# A minibinder against RNA polymerase subunit sigma-24

The target is RNA polymerase subunit sigma-24 from Verrucomicrobiae.

Target sequence: MFVFCATDFFANMIKEIGNLHVSKDADMTNGSPPDMMQTQEQFIEWALKEYERPLIGYAQGFVHDWERARDVVQDTFIRLCQQDVAKVRDGVKTWLFTVCRNRALDVLRKDSRLVEMDEKKLGKIPANTVSASSLLEKEEMHQRLEMYLQRLTPNQREVVVLKFQQGLSYEEISRVTGLSNGNVGFLLHNALKRLREWMPRDLAESNEE

Starting binder sequence: SSEEEEANKWTDEQIEKLAKRLAKLLDNEMSVEEIKKKIREFQKDNPEISFREFSSLIVLLVKLGNYFRSLFSSNQ

Computed backbone of the complex, before any changes:
Amino acid sequence: MFVFCATDFFANMIKEIGNLHVSKDADMTNGSPPDMMQTQEQFIEWALKEYERPLIGYAQGFVHDWERARDVVQDTFIRLCQQDVAKVRDGVKTWLFTVCRNRALDVLRKDSRLVEMDEKKLGKIPANTVSASSLLEKEEMHQRLEMYLQRLTPNQREVVVLKFQQGLSYEEISRVTGLSNGNVGFLLHNALKRLREWMPRDLAESNEE
Amino acid sequence: SSEEEEANKWTDEQIEKLAKRLAKLLDNEMSVEEIKKKIREFQKDNPEISFREFSSLIVLLVKLGNYFRSLFSSNQ
């Protein structure tokens, strides 16, 4: 039960550890737009560099096809180009994920008209869309985590991806998904509970205590 | 009270072992000493959580974060 109260702390600790790695990657600041980005062109270039690949990864969770995910993200940035920079600058991360999510869902709805799929949300996100993880076969843990993530419900998996892969806060996830903060917390709690139960059974070395 | 101290105690040996494991999971991008500092900060703020609960969850979270990072960092 107290694991849920600590979820934000764990996520912050992982984000801090991950930020050390990200800082080395780009020599960039904290991922906020630099103050010298005063033109729309400079702002869009920064946002592309910062968010294009993360957004493609997120969109693949809905449309399961890299080319379609890329198209969704391209459309997302086209819409960003149509925005007043001053209005979106401080919330661009949340804005990008929201628009990307909506476009991905629109693409999926069109597909479900052609092929019968989950009537509510994308309940059937094929695990096979994460083919790049197979190149890390020596990383036995990565393959197991992928399997466990596939056992989560679509909502649980989305919230886990937004929280841990994309580093969104509960409030940001709530805005992106339309879920309440309480519902986001509930989904994360249940997802982490399931993942923890599965991980100890498969990973004796990680249960050394 | 000695029993309560032992039951809730996060020993220096436990913290160091966990920090070394976490540092290895992150390819030593974060020093063991920095990780130990974060662990002690968590313990201070969350005295009701046992070391076993924390260690299993934090290892999961770090492995999950590493999994997601690897999906994109290999393409850099």

All structures and binding outcomes here are predictions from modelled interfaces, not measurements.

## Binder helices 2 to 4 and the loop at position 46

Step 1 made Lys17Glu in binder helix 2, where the lysine had no lasting contact with the target. In the prediction, the change seemed to help greatly, and it became the baseline. Glu17 made no steady contact either, but the binder shifted, bringing its Leu60 against target Leu203 and its Val62 against target Phe10. The charge reversal may have acted indirectly, by favoring a different seating of helix 4.

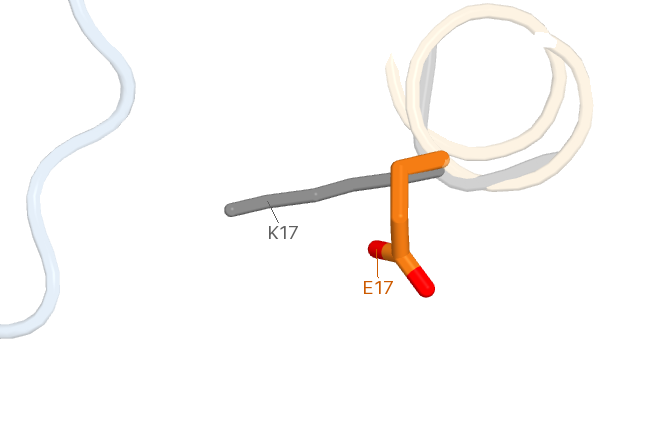
Lys17Glu, with the old binder laid onto the new pose, the old side chain gray and the new one orange; target residues, blue in the close-ups, are too distant to appear. Here and below, any dashes link polar atoms that lie close in one sampled model; a bond that most other predictions lack is treated as absent in the text.

Step 2 paired Asn46His, at a loop position with no steady target contact, with Lys63Tyr in helix 4. Lys63 had rested on target Met141 and hydrogen-bonded to the Asp202 backbone. With both mutations, predicted binding came out stronger, and the pair joined Glu17 in the baseline. His46 reached target Cys5, while Tyr63 kept the lysine's contacts and also packed against Asp202 and Leu203. Both rings plausibly buried more surface, but their contributions could not be separated.

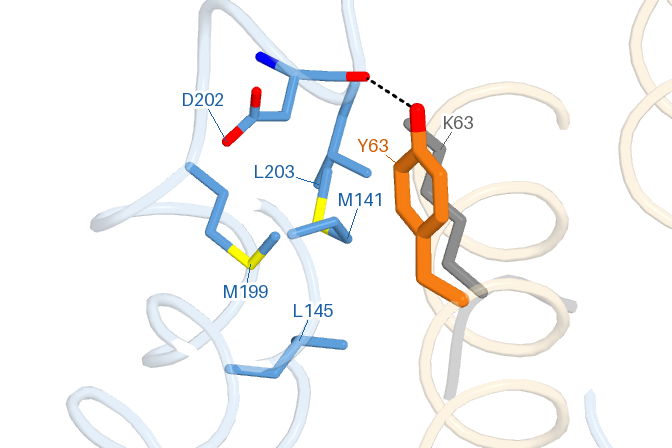
Lys63Tyr with target Met141, Leu145, Met199, Asp202 and Leu203.

Step 3 combined the reversion Glu17Lys, away from the interface, with Lys38Gln in helix 3. Lys38 had lain along target Phe9 and Met13 and formed a salt bridge with Glu16. Affinity was predicted to fall sharply, and the baseline stood. Neither new residue held a target contact, and the binder moved, bringing its Trp10 and Ile15 onto target Ile14 and losing contacts at Asp202 and Leu203. Glutamine cannot form the salt bridge, though the reversion may have contributed as well.

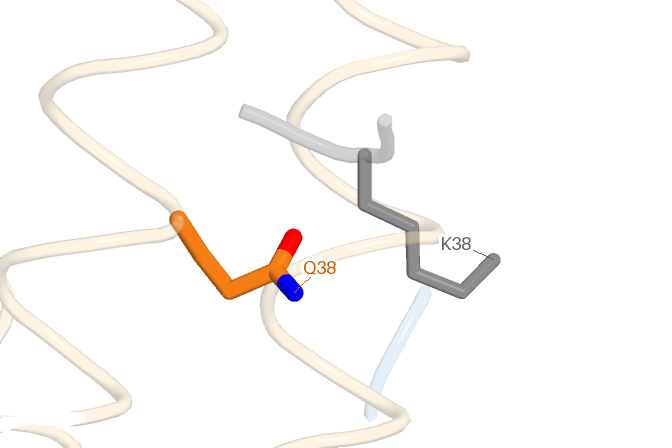
Lys38Gln, with the old binder laid onto the new pose and no target residue close enough to draw.

Step 4 tried Val59Trp in helix 4, where the valine sat against target Leu203. The mutation was a large predicted loss for binding and was dropped. Trp59 only grazed target Leu203 and Asn207, and binder Arg21 lost its hydrogen bond to the target's Asp202 backbone. The indole was probably too bulky to settle where the compact valine had fitted.

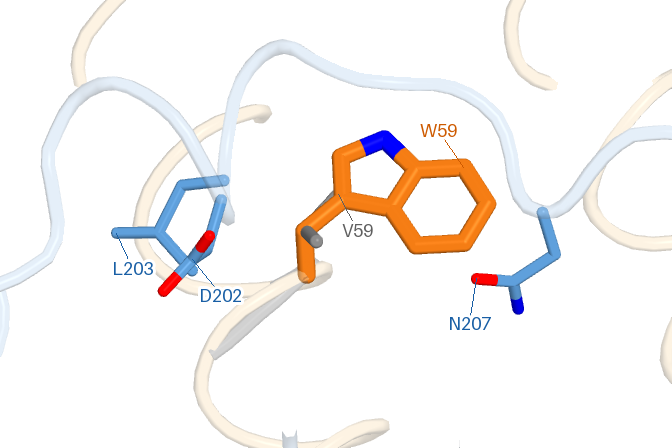
Val59Trp with target Asp202, Leu203 and Asn207.

Step 5 made Lys38Glu alone, replacing the lysine that paired with target Glu16 and lay across Phe9 and Met13. The change seemed to hurt modelled binding badly, so Lys38 stayed. Glu38 had no stable contact, and the binder moved much as in step 3, with its Phe68 also leaving target Leu149. Both the neutral and the acidic replacement had come away from this patch, suggesting that it needed lysine's positive tip and long aliphatic stem.

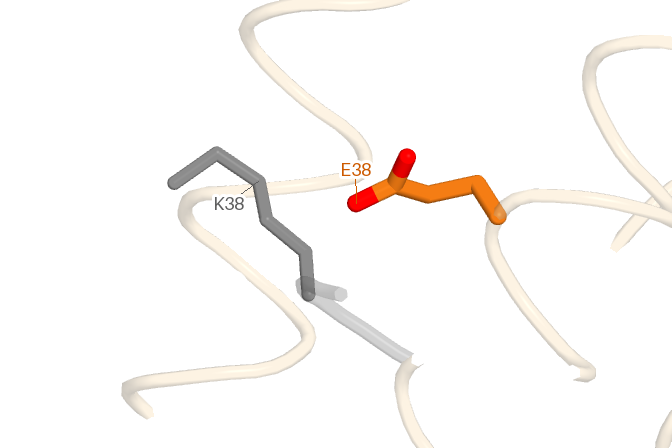
Lys38Glu, with the old binder laid onto the new pose and no target residue within drawing range.

Step 6 introduced His46Tyr at the loop residue that touched target Cys5. With tyrosine there, computed binding came out far weaker than for the baseline, which kept His46. Tyr46 found no steady partner, and the pose shifted, undoing the contacts gained in step 1 and the hydrogen bond from binder Arg21. The site apparently did not accept just any ring, perhaps because tyrosine was too long.

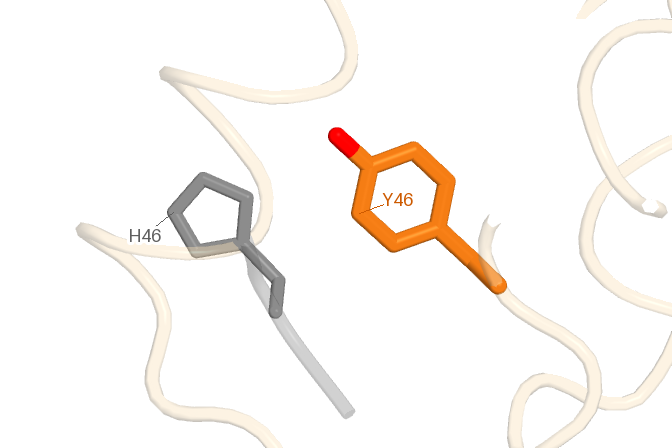
His46Tyr, with the old binder laid onto the new pose and no target residue near enough to show.

## The binder's tail and the hydrophobic face of helix 4

Step 7 made Asn75Gln in the binder's C-terminal tail, where the asparagine had no persistent contact in the baseline. Affinity was expected to stay about the same, and the mutation was not adopted. The longer amide hydrogen-bonded to target Gln60 and rested on Trp66. Contacts from a mobile tail may have repaid little more than the cost of ordering it and shedding water.

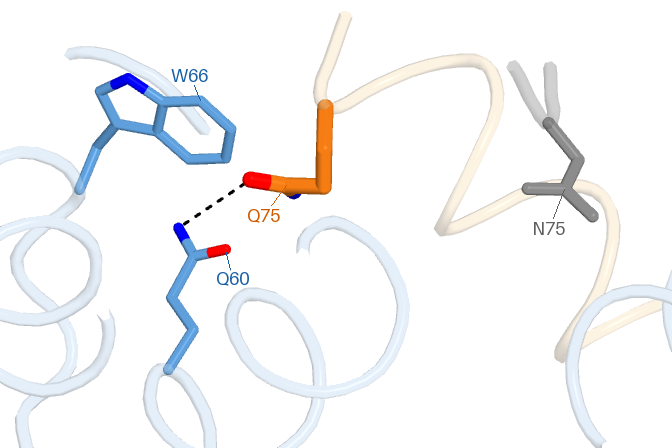
Asn75Gln near target Gln60 and Trp66, with the old binder laid onto the new pose.

Step 8 tested Leu64Phe in helix 4, where the leucine lay against target Leu195. This was a heavy predicted loss, and Leu64 remained. Phe64 kept that contact and reached target Leu145 and Leu149, but binder Leu60, Leu61 and Tyr63 lost their respective contacts with target Leu203, Leu192 and Asp202. The larger ring probably displaced its neighbors, and new contacts from binder Arg21 and Glu29 did not compensate.

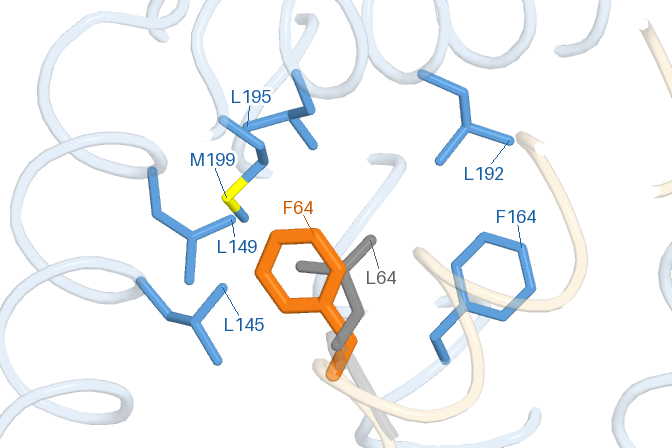
Leu64Phe among target Leu145, Leu149, Phe164, Leu192, Leu195 and Met199.

## Binder helix 2 and the target's N-terminal helix

Step 9 joined Glu17Ala, at a position off the interface, with Leu26Tyr, whose leucine touched target Met13 and Ile17. In the model, the pair seemed to do next to nothing, and neither was kept. Ala17 made no steady contact, Tyr26 lay on target Ala6, Phe9 and Phe10 instead, and binder Phe51 met target Glu205. One hydrophobic patch had apparently been traded for another. The result also hinted that removing Lys17 had mattered more than adding glutamate, although Tyr26 could have masked a cost.

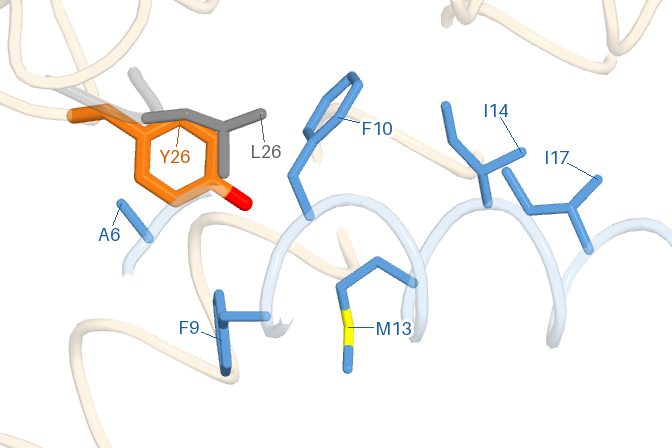
Leu26Tyr with target Ala6, Phe9, Phe10, Met13, Ile14 and Ile17.

Step 10 made Leu26Ile, again replacing the leucine on target Met13 and Ile17. With isoleucine, predicted binding came out much weaker, and the baseline was unchanged. The variant could not be placed reliably on the target, so no contacts explained the result. Leucine and tyrosine are both unbranched at the beta carbon, and isoleucine's branch there may have disturbed the end of helix 2.

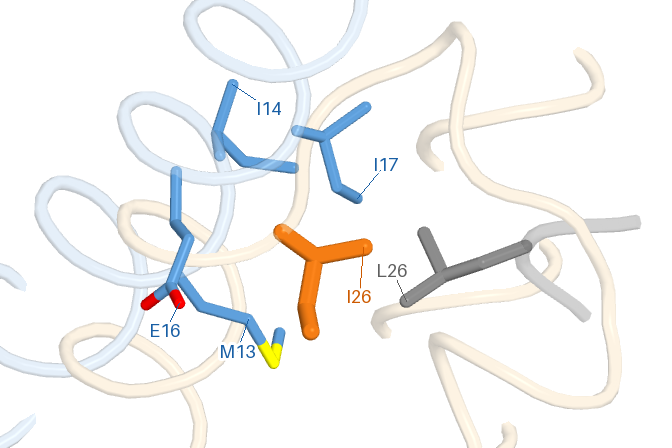
Leu26Ile, with the variant laid onto the earlier pose beside target Met13, Ile14, Glu16 and Ile17.

## Helix 4 around target Phe2, Arg196 and Asp202

Step 11 combined Ile49Leu, in the loop before helix 4, with Glu53Asp in the helix itself. Both original residues had packed against target Phe2. Affinity was expected to drop steeply, and the pair was discarded. Neither replacement held Phe2, and as the binder shifted, its Tyr63 stopped packing on target Asp202 and its Phe72 left Gln165. Altered branching at 49 or shorter reach at 53 could each have loosened this end of the interface.

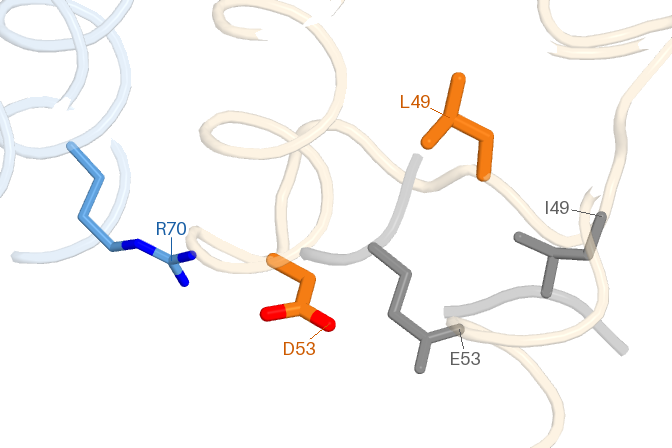
Ile49Leu and Glu53Asp, with target Arg70 drawn and the old binder laid onto the new pose.

Step 12 brought together Tyr63Leu and Gln76Arg. Tyr63 had touched target Met141, Asp202 and Leu203, with a hydrogen bond to the Asp202 backbone, while the terminal Gln76 had no steady partner. The pair was roughly neutral for predicted binding and was not carried forward. Leu63 kept only Met141, Arg76 stayed free, and binder Phe72 gained packing on target Arg53. The tyrosine's hydrogen bond therefore looked dispensable, at least in this combination.

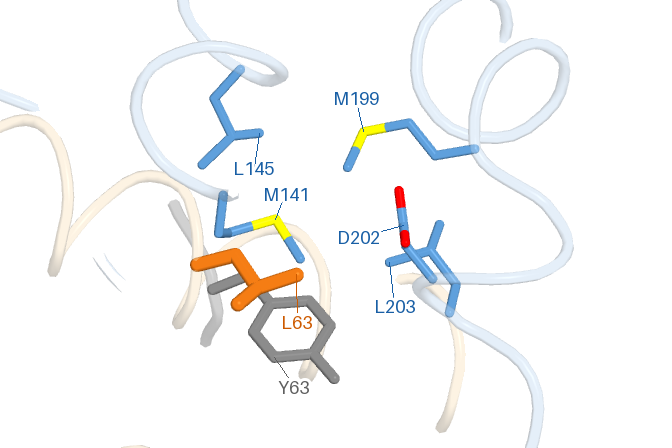
Tyr63Leu with target Met141, Leu145, Met199, Asp202 and Leu203.

Step 13 made Glu53Pro, removing the glutamate that lay against target Phe2. The change seemed to hurt predicted binding severely and was rejected. Pro53 made a backbone hydrogen bond to target Arg196, but the Phe2 contact disappeared and the pose shifted. Proline lacks glutamate's reach and constrains the backbone, so it may have altered how helix 4 began.

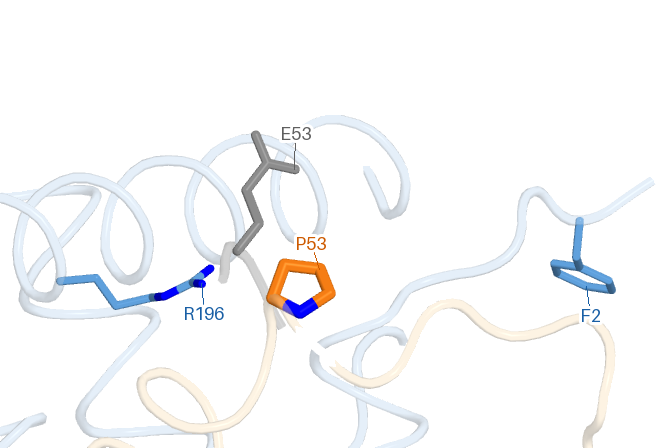
Glu53Pro with target Phe2 and Arg196.

Step 14 tried Glu53Lys at the same contact with target Phe2. With lysine, modelled binding came out far below the baseline, and Glu53 stayed. Lys53 only brushed target Arg196. The binder moved, forming salt bridges from its Glu3 to target Arg196 and its Glu29 to target Lys138, while losing contacts at Asp202 and Leu203. Repulsion from Arg196 was a plausible cause, and a long side chain alone was evidently not enough.

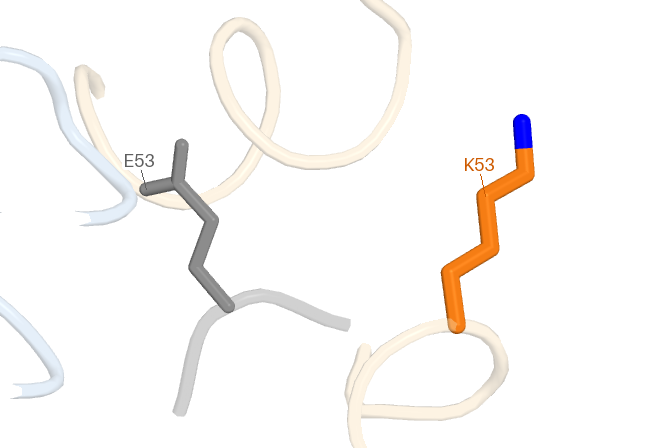
Glu53Lys, with the old binder laid onto the new pose and no target residue close enough to appear.

Step 15 paired Glu53Asp with Leu60Ile. Glu53 had touched target Phe2, and Leu60 had nestled among target Leu192, Leu195, Arg196 and Leu203. Affinity was predicted to decrease greatly, so neither mutation was kept. This time Asp53 held Phe2 and formed a salt bridge with Arg196. Ile60 kept Leu195 and Arg196 and reached Met199, but lost Leu192 and Leu203. A poorer fit at 60 was a reasonable suspect, yet Asp53 had featured in both this loss and step 11, and neither mutation was tested alone.

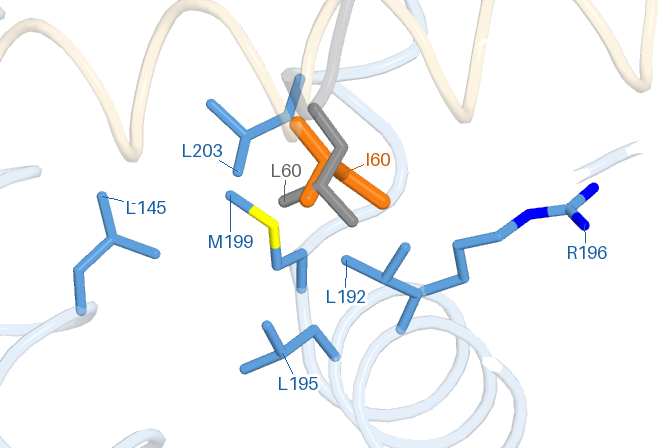
Leu60Ile among target Leu145, Leu192, Leu195, Arg196, Met199 and Leu203.

## The rim of the interface

Step 16 made Asp27Glu in the loop after helix 2, where the aspartate only skimmed target Lys138. The mutation was essentially binding-neutral in the prediction, and Asp27 was retained. The extra methylene let Glu27 form a salt bridge with Lys138, and binder Glu29 picked up target Ala6. The ion pair was probably too exposed to water to add much.

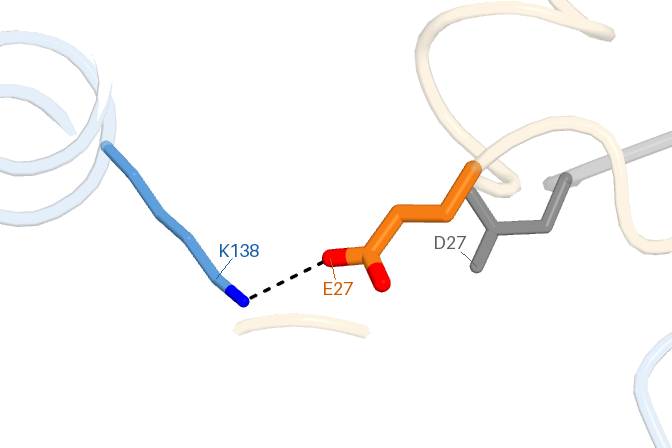
Asp27Glu with target Lys138.

Step 17 tested Ile39Tyr in helix 3, where the isoleucine made only glancing contact with target Phe9. The change seemed to hurt computed binding and was left out. Tyr39 packed more fully on Phe9, so the contacts did not account for the loss. The larger ring may have fitted less well among the binder's own helices.

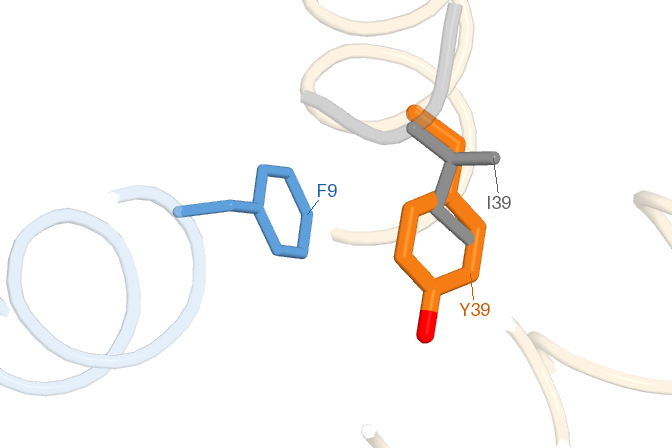
Ile39Tyr with target Phe9.

Step 18 made Arg21Gln in helix 2, where the arginine hydrogen-bonded to the backbone of target Asp202 and lay against Ser206. With glutamine, predicted binding came out weaker than for the baseline, which kept Arg21. Gln21 merely grazed target Leu203, and binder Phe72 lost its packing on target Gln165. The shorter, neutral side chain probably could not reach and hold the backbone as arginine had.

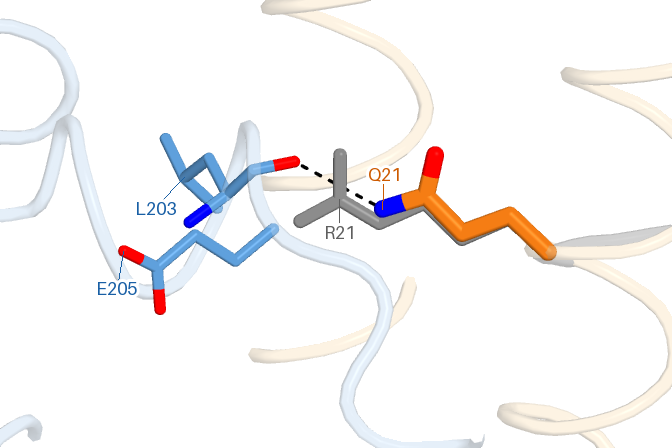
Arg21Gln near target Leu203 and Glu205, with the old binder laid onto the new pose.

## What the target wants from a binder

The best design was the baseline from step 2, carrying Lys17Glu, Asn46His and Lys63Tyr. It was predicted to bind far better than the starting design, and its interface was modelled with confidence.

Final binder sequence: SSEEEEANKWTDEQIEELAKRLAKLLDNEMSVEEIKKKIREFQKDHPEISFREFSSLIVLLVYLGNYFRSLFSSNQ

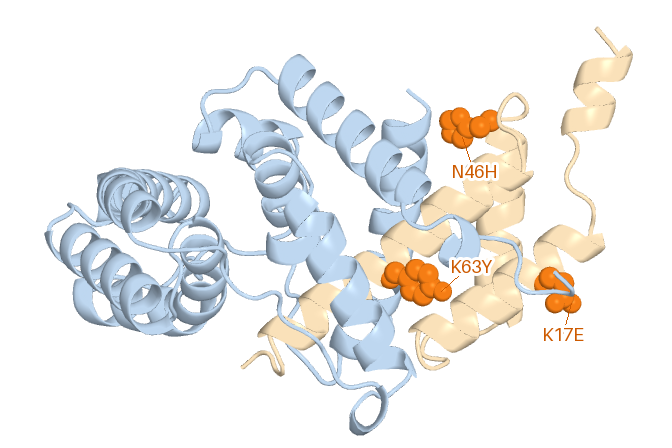
The final complex, with the target pale blue, the binder pale orange and the side chains that differ from the start shown as orange spheres.

The predictions favored a closely fitted hydrophobic face on binder helix 4. Leu57 and Leu61 bridged the target's N-terminal helix and Leu192, Val59 and Leu60 met target Leu203, and Leu64 met Leu195. The aromatic Tyr67 and Phe68 covered the target surface around Leu149, with Phe68 extending to Phe164 and Gln165. Leu57, Leu61, Tyr67 and Phe68 were never mutated, so their importance rested on contacts alone. Binder position 63 accepted tyrosine or, alongside Gln76Arg, leucine against target Met141.

Around that face, the models preferred binder Lys38 paired with target Glu16, Arg21 reaching the target's Asp202 backbone, His46 at target Cys5, and Glu53 with Ile49 at target Phe2. Binder position 26 suited leucine, or tyrosine in combination with Ala17.

The predictions argued against lysine at binder position 17, bulky aromatics at 39, 46, 59 and 64, isoleucine at 26 and possibly 60, and removing the positive charge at 38 or replacing Glu53. Extra polar contacts at the rim or tail brought no clear predicted benefit. Overall, the models favored preserving the seating of helix 4 over adding contacts at any single residue.